Engineer: What surface does this antibody Fv cover on its target, a DUF371 domain-containing protein from Thermococci?

Target sequence: MIKETIICYGHENVKATHRSTLEITKEDYLTPRGDCIICIKANKALKDLSDELKEALKKGKKIKIRIIVDDIVDELEAFGDERLSFESDVSMVIRKSDYVDGRTLAVKANKAAKDIKRELVEKLKNPGQKVIVEIIVE

Starting design: VH: QVQLQESGPGLVKPSQTLSLTCSFSGFSGYYNSPNFGWIRQPSGKGLEWLAHIDDFDKKNYNPSLKSRLTISKDTSKNQVSLKITSVTAADTAVYFCARGGHLDPDFDSWGQGTLVTVSS VL: DIQMTQSTSSLSASVGDRVTITCRASQSIDERLNWYQQKPGKAVKLLIYWADTLESGVPSRFSGSGSGTDYTLTISSLQQEDFATYFCQQFLEPPVTFGQGTKLEIK

Predicted complex (target, then binder):
Amino acid sequence: MIKETIICYGHENVKATHRSTLEITKEDYLTPRGDCIICIKANKALKDLSDELKEALKKGKKIKIRIIVDDIVDELEAFGDERLSFESDVSMVIRKSDYVDGRTLAVKANKAAKDIKRELVEKLKNPGQKVIVEIIVE
Amino acid sequence: QVQLQESGPGLVKPSQTLSLTCSFSGFSGYYNSPNFGWIRQPSGKGLEWLAHIDDFDKKNYNPSLKSRLTISKDTSKNQVSLKITSVTAADTAVYFCARGGHLDPDFDSWGQGTLVTVSS
Amino acid sequence: DIQMTQSTSSLSASVGDRVTITCRASQSIDERLNWYQQKPGKAVKLLIYWADTLESGVPSRFSGSGSGTDYTLTISSLQQEDFATYFCQQFLEPPVTFGQGTKLEIK
């Protein structure tokens, strides 16, 4: 089992309404147009992920992603892809599609930002709200 | 605010290389990881996408023009450039640079455009 | 390549009219469609993205709708400043393609 933990924070402009992607970013700014972003000020982006996780993702392994806000948890599944490059030192994007670019963490996800529990998203609108994101390969 | 400014030669002779530069500012306050693109418009005609480049230097070109196009970005100068080789009269157009959205090429900030005429 | 067709190249209407501009894709684009406004001497303006989402600062009289291959931009009550050319654009896959434009002339 491989487990990677990312810590990030909410922002008043979190909408989490993007229909095909979900994103976590190190940046400390979010506009309303960033509707794929669920949290900011992340302590890790793609470049920072462990070598073990990167290898598993390049082999196309199935992953589980848990988004934890206080006692509320939402969970999604996605897949790695051999085309993943882990280039971004700024963010990571989970996609429902199979499109890959330098910010892509995983593809063929069963949830995008729009699909995250609205109860959880309401907490994400608070700038001080701590978010724990776990990436798990079983 | 987001500002983009195109700079070009105005007049270019057939068979020469057209070089365009876009200077940008104000982007850090609006979007995370932007794309930049070039779109052109011949007089009285529609918009034609030429190319765009992301923050990882991944380049996408209009396949009908791909062999003639080169897009590049210099982040230290806040500039995006486009070159078109072997120009003809069909390349006469207003050339726009534009900022794409964070994940999608929804071009939400455009320059005013620069006219390039290809003539002997 | 995905072709975008705006079958009406020019449209005349009066201030206060409801105006609808249509756009058709050569294949389903699953709502990955944007609308732009172009006025002479002005920068091109994004109005609608993802088929139906209004860009910040755009008047609420503008709206978008559609699915599959057929999309519309609606201006609910035409204003003098809405004289312009309107373009649709798909972003499902490269190459990025635009419709030919619909010029809205105010009578």

Analyst: It covers strands and loops where exposed arginines and acidic residues accompany a small nonpolar patch. Heavy Leu103 rests on target Thr21, Cys36 and Val93, while acidic binder residues pair with target Arg19, Arg33 and Arg103. Numbering is sequential along each chain, and heavy or light marks a binder residue. All structures and outcomes here are model predictions, not measurements.

Engineer: What happens with heavy Phe56 to Asn and light Glu55 to Gln?

Analyst: The design underperforms in silico, so the start remains the parent sequence. No reliable pose emerges. The substitutions remove a ring lying against target Glu87, Ser88, Gly102 and Arg103, and a charge paired with target Arg33; either loss could matter.

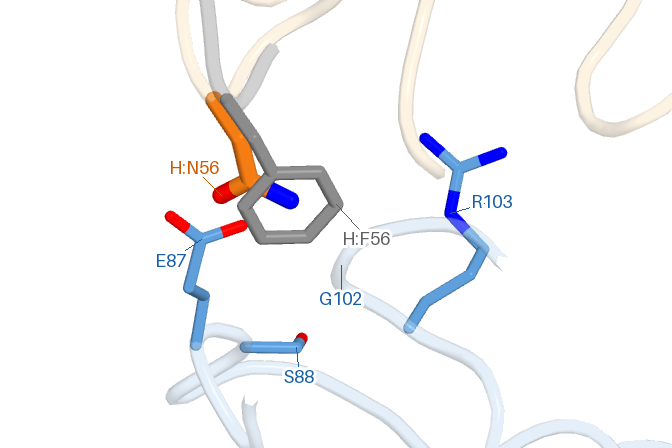
Heavy Phe56 to Asn, overlaid on the parent pose, with the old side chain gray, the new one orange, and target Glu87, Ser88, Gly102 and Arg103 blue. Each close-up shows one of several predicted models, with close polar atoms joined by dashes; the text counts only contacts that most of the models share.

Engineer: And heavy Tyr31 to Thr, heavy Gly101 to Tyr and light Trp50 to Tyr?

Analyst: Predicted affinity is lower, and the binder's placement is uncertain. Light Trp50 hydrogen-bonds to target His18 and lies against Arg19, which a smaller ring may not reproduce. The two heavy positions only graze the target in the parent, but could also contribute.

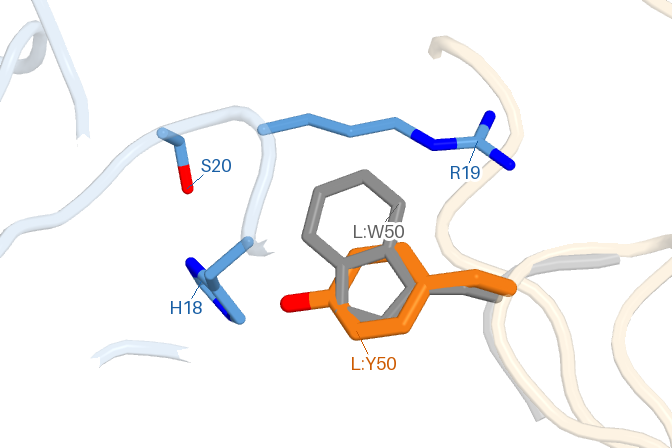
Light Trp50 to Tyr, overlaid on the parent pose beside target His18, Arg19 and Ser20.

Engineer: How about heavy Asp55 to Glu, Asn60 to Tyr and Leu103 to Val?

Analyst: This is a better predicted binder and becomes the parent sequence. Heavy Glu55 keeps the salt bridge to target Arg103, heavy Tyr60 adds a hydrogen bond to target Tyr99, and the shorter heavy Val103 sits against target His18 and Cys36. The pose shifts, easing a like-charge approach between heavy Asp54 and target Asp101. No single substitution can take the credit.

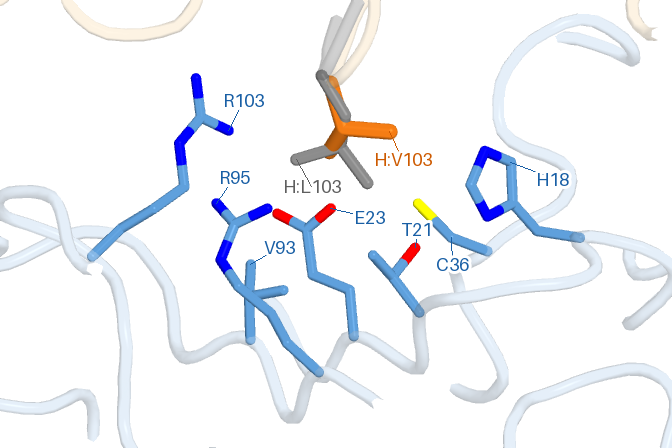
Heavy Leu103 to Val among target His18, Thr21, Cys36 and Val93.

Engineer: What about heavy Asn35 to Asp with Gly100 to Leu?

Analyst: Predicted affinity is higher, and both carry forward. Neither old residue has a steady target contact. Heavy Asp35 now forms a salt bridge with target Arg103, and heavy Val103 reaches target Val93. Heavy Leu100 stays off the target, so any effect is presumably indirect.

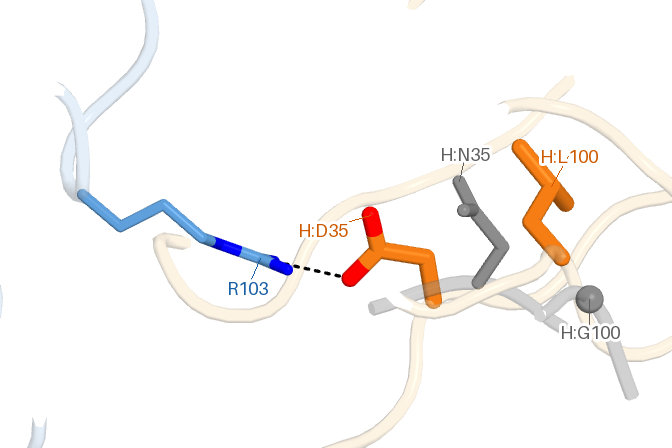
Heavy Asn35 to Asp and Gly100 to Leu, with target Arg103.

Engineer: And heavy Tyr60 to Leu, heavy Asp108 to Ser and light Glu55 to Ile?

Analyst: That underperforms badly in silico, without a dependable pose. Both replaced acids pair with target Arg33, whereas heavy Tyr60 only brushes target Tyr99 in this parent. Depriving the arginine of two partners is a plausible cause.

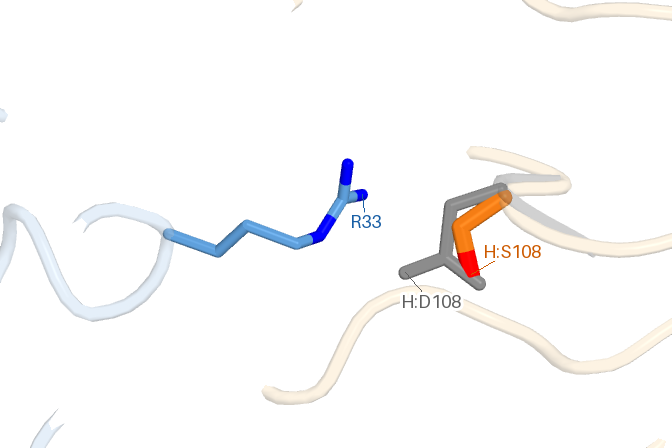
Heavy Asp108 to Ser, overlaid on the parent pose near target Arg33.

Engineer: What comes of heavy Phe56 to Thr, heavy Arg99 to Trp and light Asp52 to Trp?

Analyst: A far poorer predicted binder results, with its position unresolved. A positive charge near target Arg33 goes, but so do the heavy Phe56 ring and the light Asp52 salt bridge to target Arg19. Two bulky tryptophans may also be hard to accommodate.

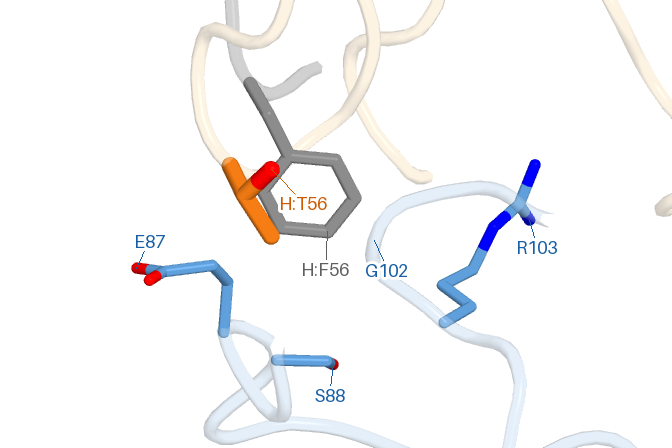
Heavy Phe56 to Thr beside target Glu87, Ser88, Gly102 and Arg103.

Engineer: How do light Arg32 to Tyr and Pro94 to Leu fare?

Analyst: They underperform in silico and are dropped. Light Tyr32 lies against target Ser20 and Ser97, where arginine only skims Ser20, and light Leu94 newly meets target Tyr99. These added contacts do not explain the decline.

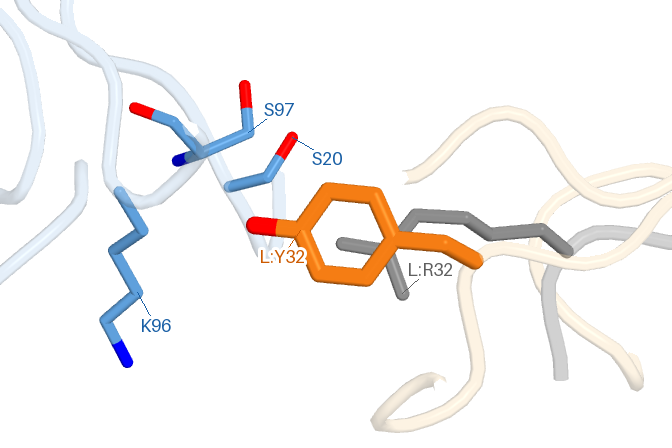
Light Arg32 to Tyr near target Ser20, Lys96 and Ser97.

Engineer: And light Arg32 to Tyr with heavy Asn32 to Asp and heavy Pro105 to Leu?

Analyst: This combination outperforms the parent sequence in silico and replaces it. Heavy position 32 goes from marginal contact to a salt bridge with target Arg33, heavy Leu105 newly reaches target Tyr99, and light Tyr32 rests on target Ser20. Heavy Tyr30 engages target Glu23 and Glu27, although heavy Asp35 loses its salt bridge. Light Tyr32 appears in both a loss and a gain, so its own value is unclear.

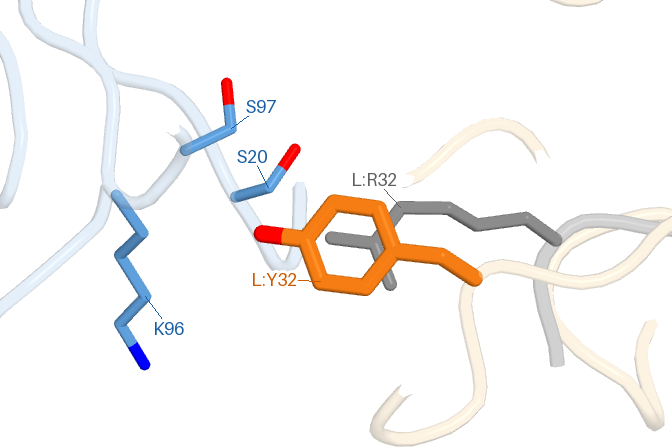
Light Arg32 to Tyr with target Ser20, Lys96 and Ser97.

Engineer: What about heavy Tyr31 to Phe, heavy Phe56 to Leu and light Tyr32 to Phe?

Analyst: The predicted affinity is lower. Without its hydroxyl, heavy Phe31 cannot make the tyrosine's hydrogen bond to the target Tyr29 backbone, which may be the cost. Heavy Leu56 keeps the same neighbours, light Phe32 moves from target Ser20 to Lys96 and Ser97, and heavy Tyr60 loses hold of target Tyr99 and Val100.

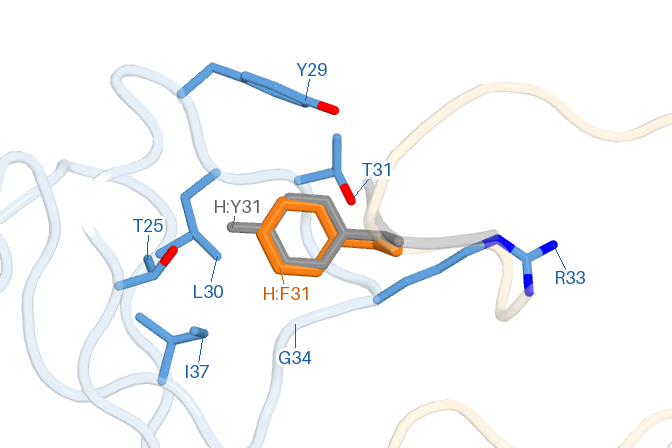
Heavy Tyr31 to Phe beside target Tyr29, Leu30, Gly34 and Ile37.

Engineer: And heavy Asp106 to Asn with light Pro94 to Leu?

Analyst: Together they give a better predicted binder, the new parent sequence. Heavy position 106 has no steady target contact either way, and light position 94 touches target Tyr99 either way, so direct contacts explain little. Elsewhere, heavy Tyr30 settles against target Tyr29 and light Trp50 against target His18, while heavy Glu55 loses its salt bridge.

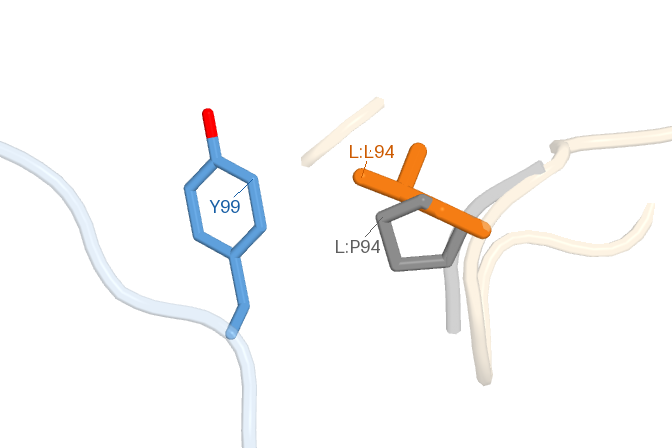
Light Pro94 to Leu next to target Tyr99.

Engineer: How about heavy Tyr60 to Asn and Val103 to Ile?

Analyst: Predicted affinity is much lower. Heavy Tyr60 lies on target Tyr99 and hydrogen-bonds to the Val100 backbone; asparagine hardly reaches either. Heavy Ile103 loses the valine's contact with target Thr21 and its backbone hydrogen bond to target Arg95, suggesting that one extra carbon disturbs the fit.

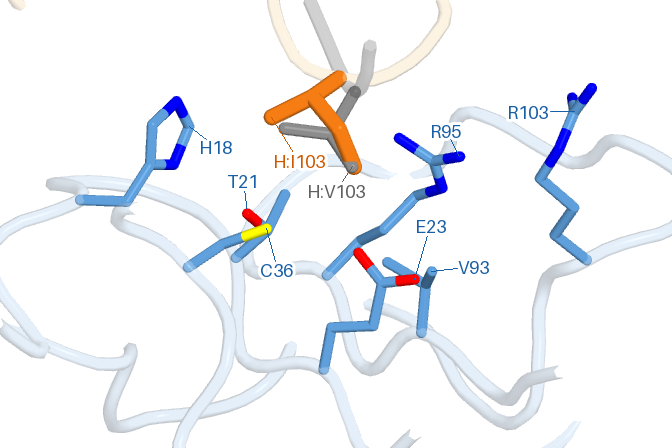
Heavy Val103 to Ile among target His18, Thr21, Cys36, Val93 and Arg95.

Engineer: What happens with heavy Asp35 to His and light Leu94 to Phe?

Analyst: In silico, it underperforms by a wide margin. Heavy His35 replaces a like-charge approach to target Asp101 with a hydrogen bond, and light Phe94 still meets target Tyr99, so the local contacts offer no explanation. The cost may lie elsewhere: heavy Tyr30 releases target Tyr29, and heavy Tyr31 releases target Ile37.

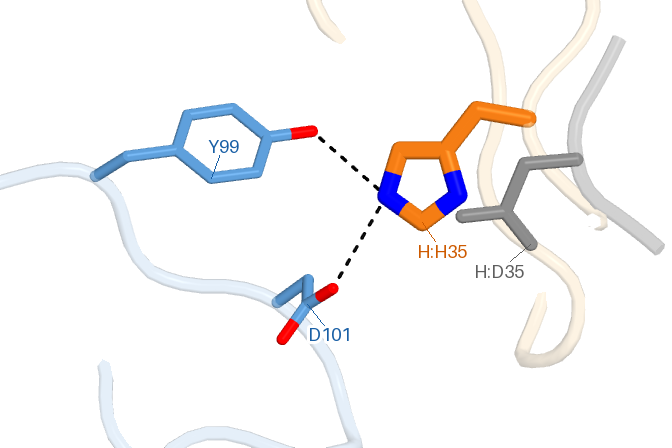
Heavy Asp35 to His near target Tyr99 and Asp101.

Engineer: And heavy Gly29 to Ala, Phe56 to Ala and Val103 to Gln?

Analyst: It is a much poorer predicted binder, with no trustworthy pose. Heavy Gly29 only grazes target Tyr29. Likelier causes are stripping the ring from heavy position 56 and offering a longer, polar side chain to the patch at target Cys36 and Val93.

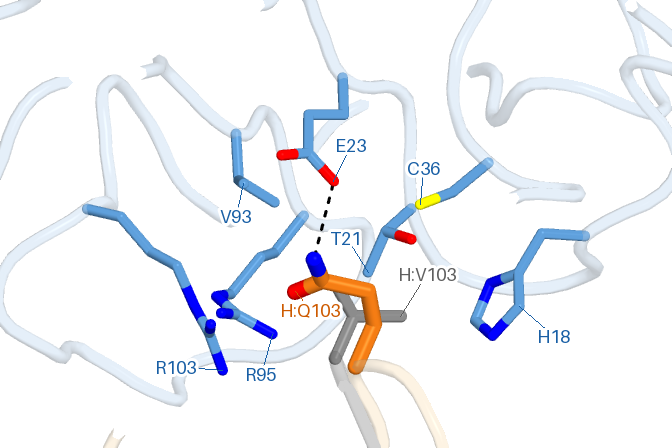
Heavy Val103 to Gln with target His18, Thr21, Cys36 and Val93.

Engineer: What about heavy Val103 to His, light Trp50 to Gln and light Leu94 to Ile?

Analyst: This design underperforms in silico. Heavy His103 hydrogen-bonds to target Glu23 but leaves His18, Thr21 and Val93. Light Gln50 hydrogen-bonds to target Ser20 but no longer covers His18, while light Ile94 stays on target Tyr99. The new polar contacts apparently fail to repay the lost packing.

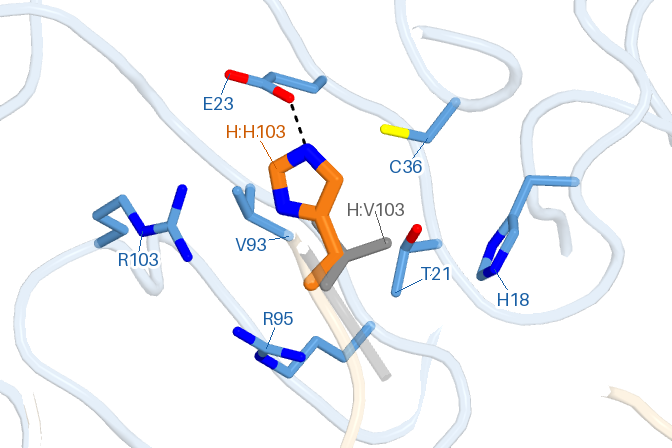
Heavy Val103 to His among target His18, Thr21, Glu23, Cys36 and Val93.

Engineer: How do heavy Tyr30 to Ser, heavy Val103 to Ile and light Tyr32 to Arg fare?

Analyst: Their predicted affinity is far lower. Heavy Tyr30 hydrogen-bonds to target Glu23 and Ser91 and spreads across Glu27, Tyr29 and Val90; serine holds only Glu27. Heavy Ile103 retains just target His18, and light Arg32 trades target Ser20 for the Lys96 backbone. The reduced packing probably matters.

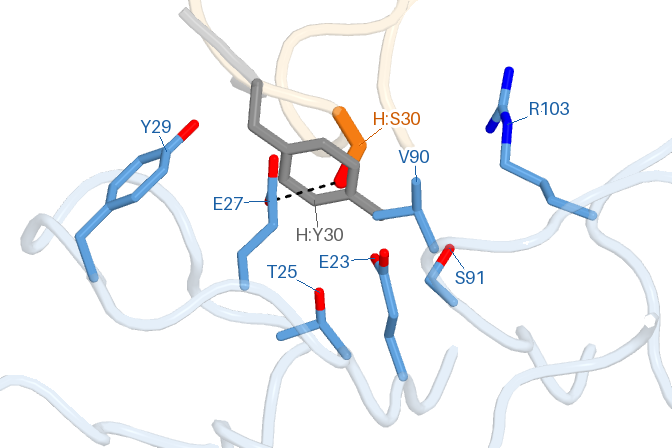
Heavy Tyr30 to Ser beside target Glu23, Glu27, Tyr29, Val90 and Ser91.

Engineer: And heavy Tyr30 to Asn, Val103 to Tyr and Asp104 to Ser?

Analyst: That makes a far poorer predicted binder. Heavy Asn30 contacts only target Glu27, and heavy Tyr103 gains target Glu23 while losing Thr21, Val93 and Arg95. Heavy Ser104 preserves the hydrogen bond to target His18, making the other two substitutions likelier causes.

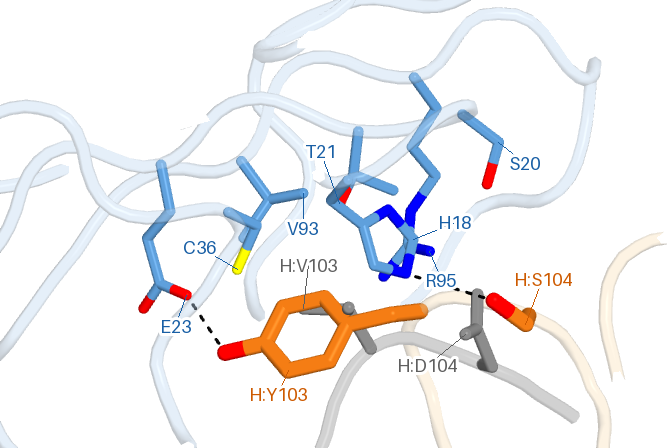
Heavy Val103 to Tyr and Asp104 to Ser near target His18, Glu23, Cys36 and Val93.

Engineer: Which design is best overall?

Analyst: The one that adds heavy Asp106 to Asn and light Pro94 to Leu, with far higher predicted affinity than the start and a confidently modelled interface. It inherits heavy Asp32, Asp35, Glu55, Tyr60, Leu100, Val103 and Leu105, plus light Tyr32.

Final design: VH: QVQLQESGPGLVKPSQTLSLTCSFSGFSGYYDSPDFGWIRQPSGKGLEWLAHIDEFDKKYYNPSLKSRLTISKDTSKNQVSLKITSVTAADTAVYFCARLGHVDLNFDSWGQGTLVTVSS VL: DIQMTQSTSSLSASVGDRVTITCRASQSIDEYLNWYQQKPGKAVKLLIYWADTLESGVPSRFSGSGSGTDYTLTISSLQQEDFATYFCQQFLELPVTFGQGTKLEIK

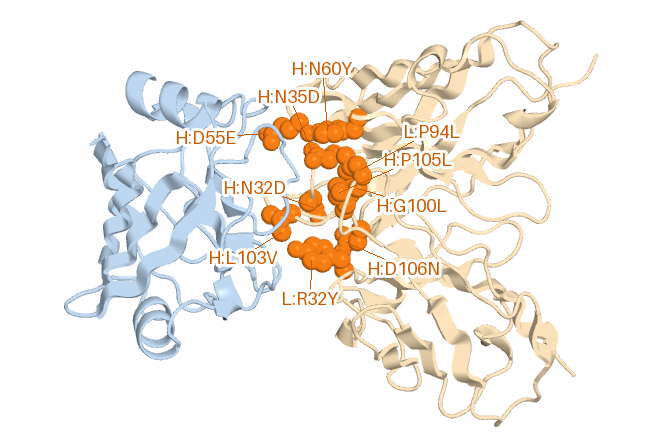
The final complex, with the target pale blue, the binder pale orange and side chains that differ from the start as orange spheres.

Engineer: What does this target want from a binder?

Analyst: The predictions favor a compact nonpolar residue at heavy position 103, where valine fits target His18, Thr21, Cys36 and Val93. They favor tyrosines that both pack and hydrogen-bond: heavy Tyr30 at target Glu23, heavy Tyr31 along the loop from target Tyr29, and heavy Tyr60 at target Tyr99 and Val100. Heavy Phe56 and light Trp50 supply broad rings over target Glu87 and His18 respectively, while heavy Leu105 and light Leu94 add nonpolar contact with target Tyr99. Acids suit the arginines, with light Glu31 and Asp52 at target Arg19 and heavy Asp32 at target Arg33.

They disfavor enlarging heavy Val103, shrinking those aromatics, removing the acidic partners of target Arg19 or Arg33, and trading packing for hydrogen bonds. Because every design changes several residues, each positional preference remains an inference.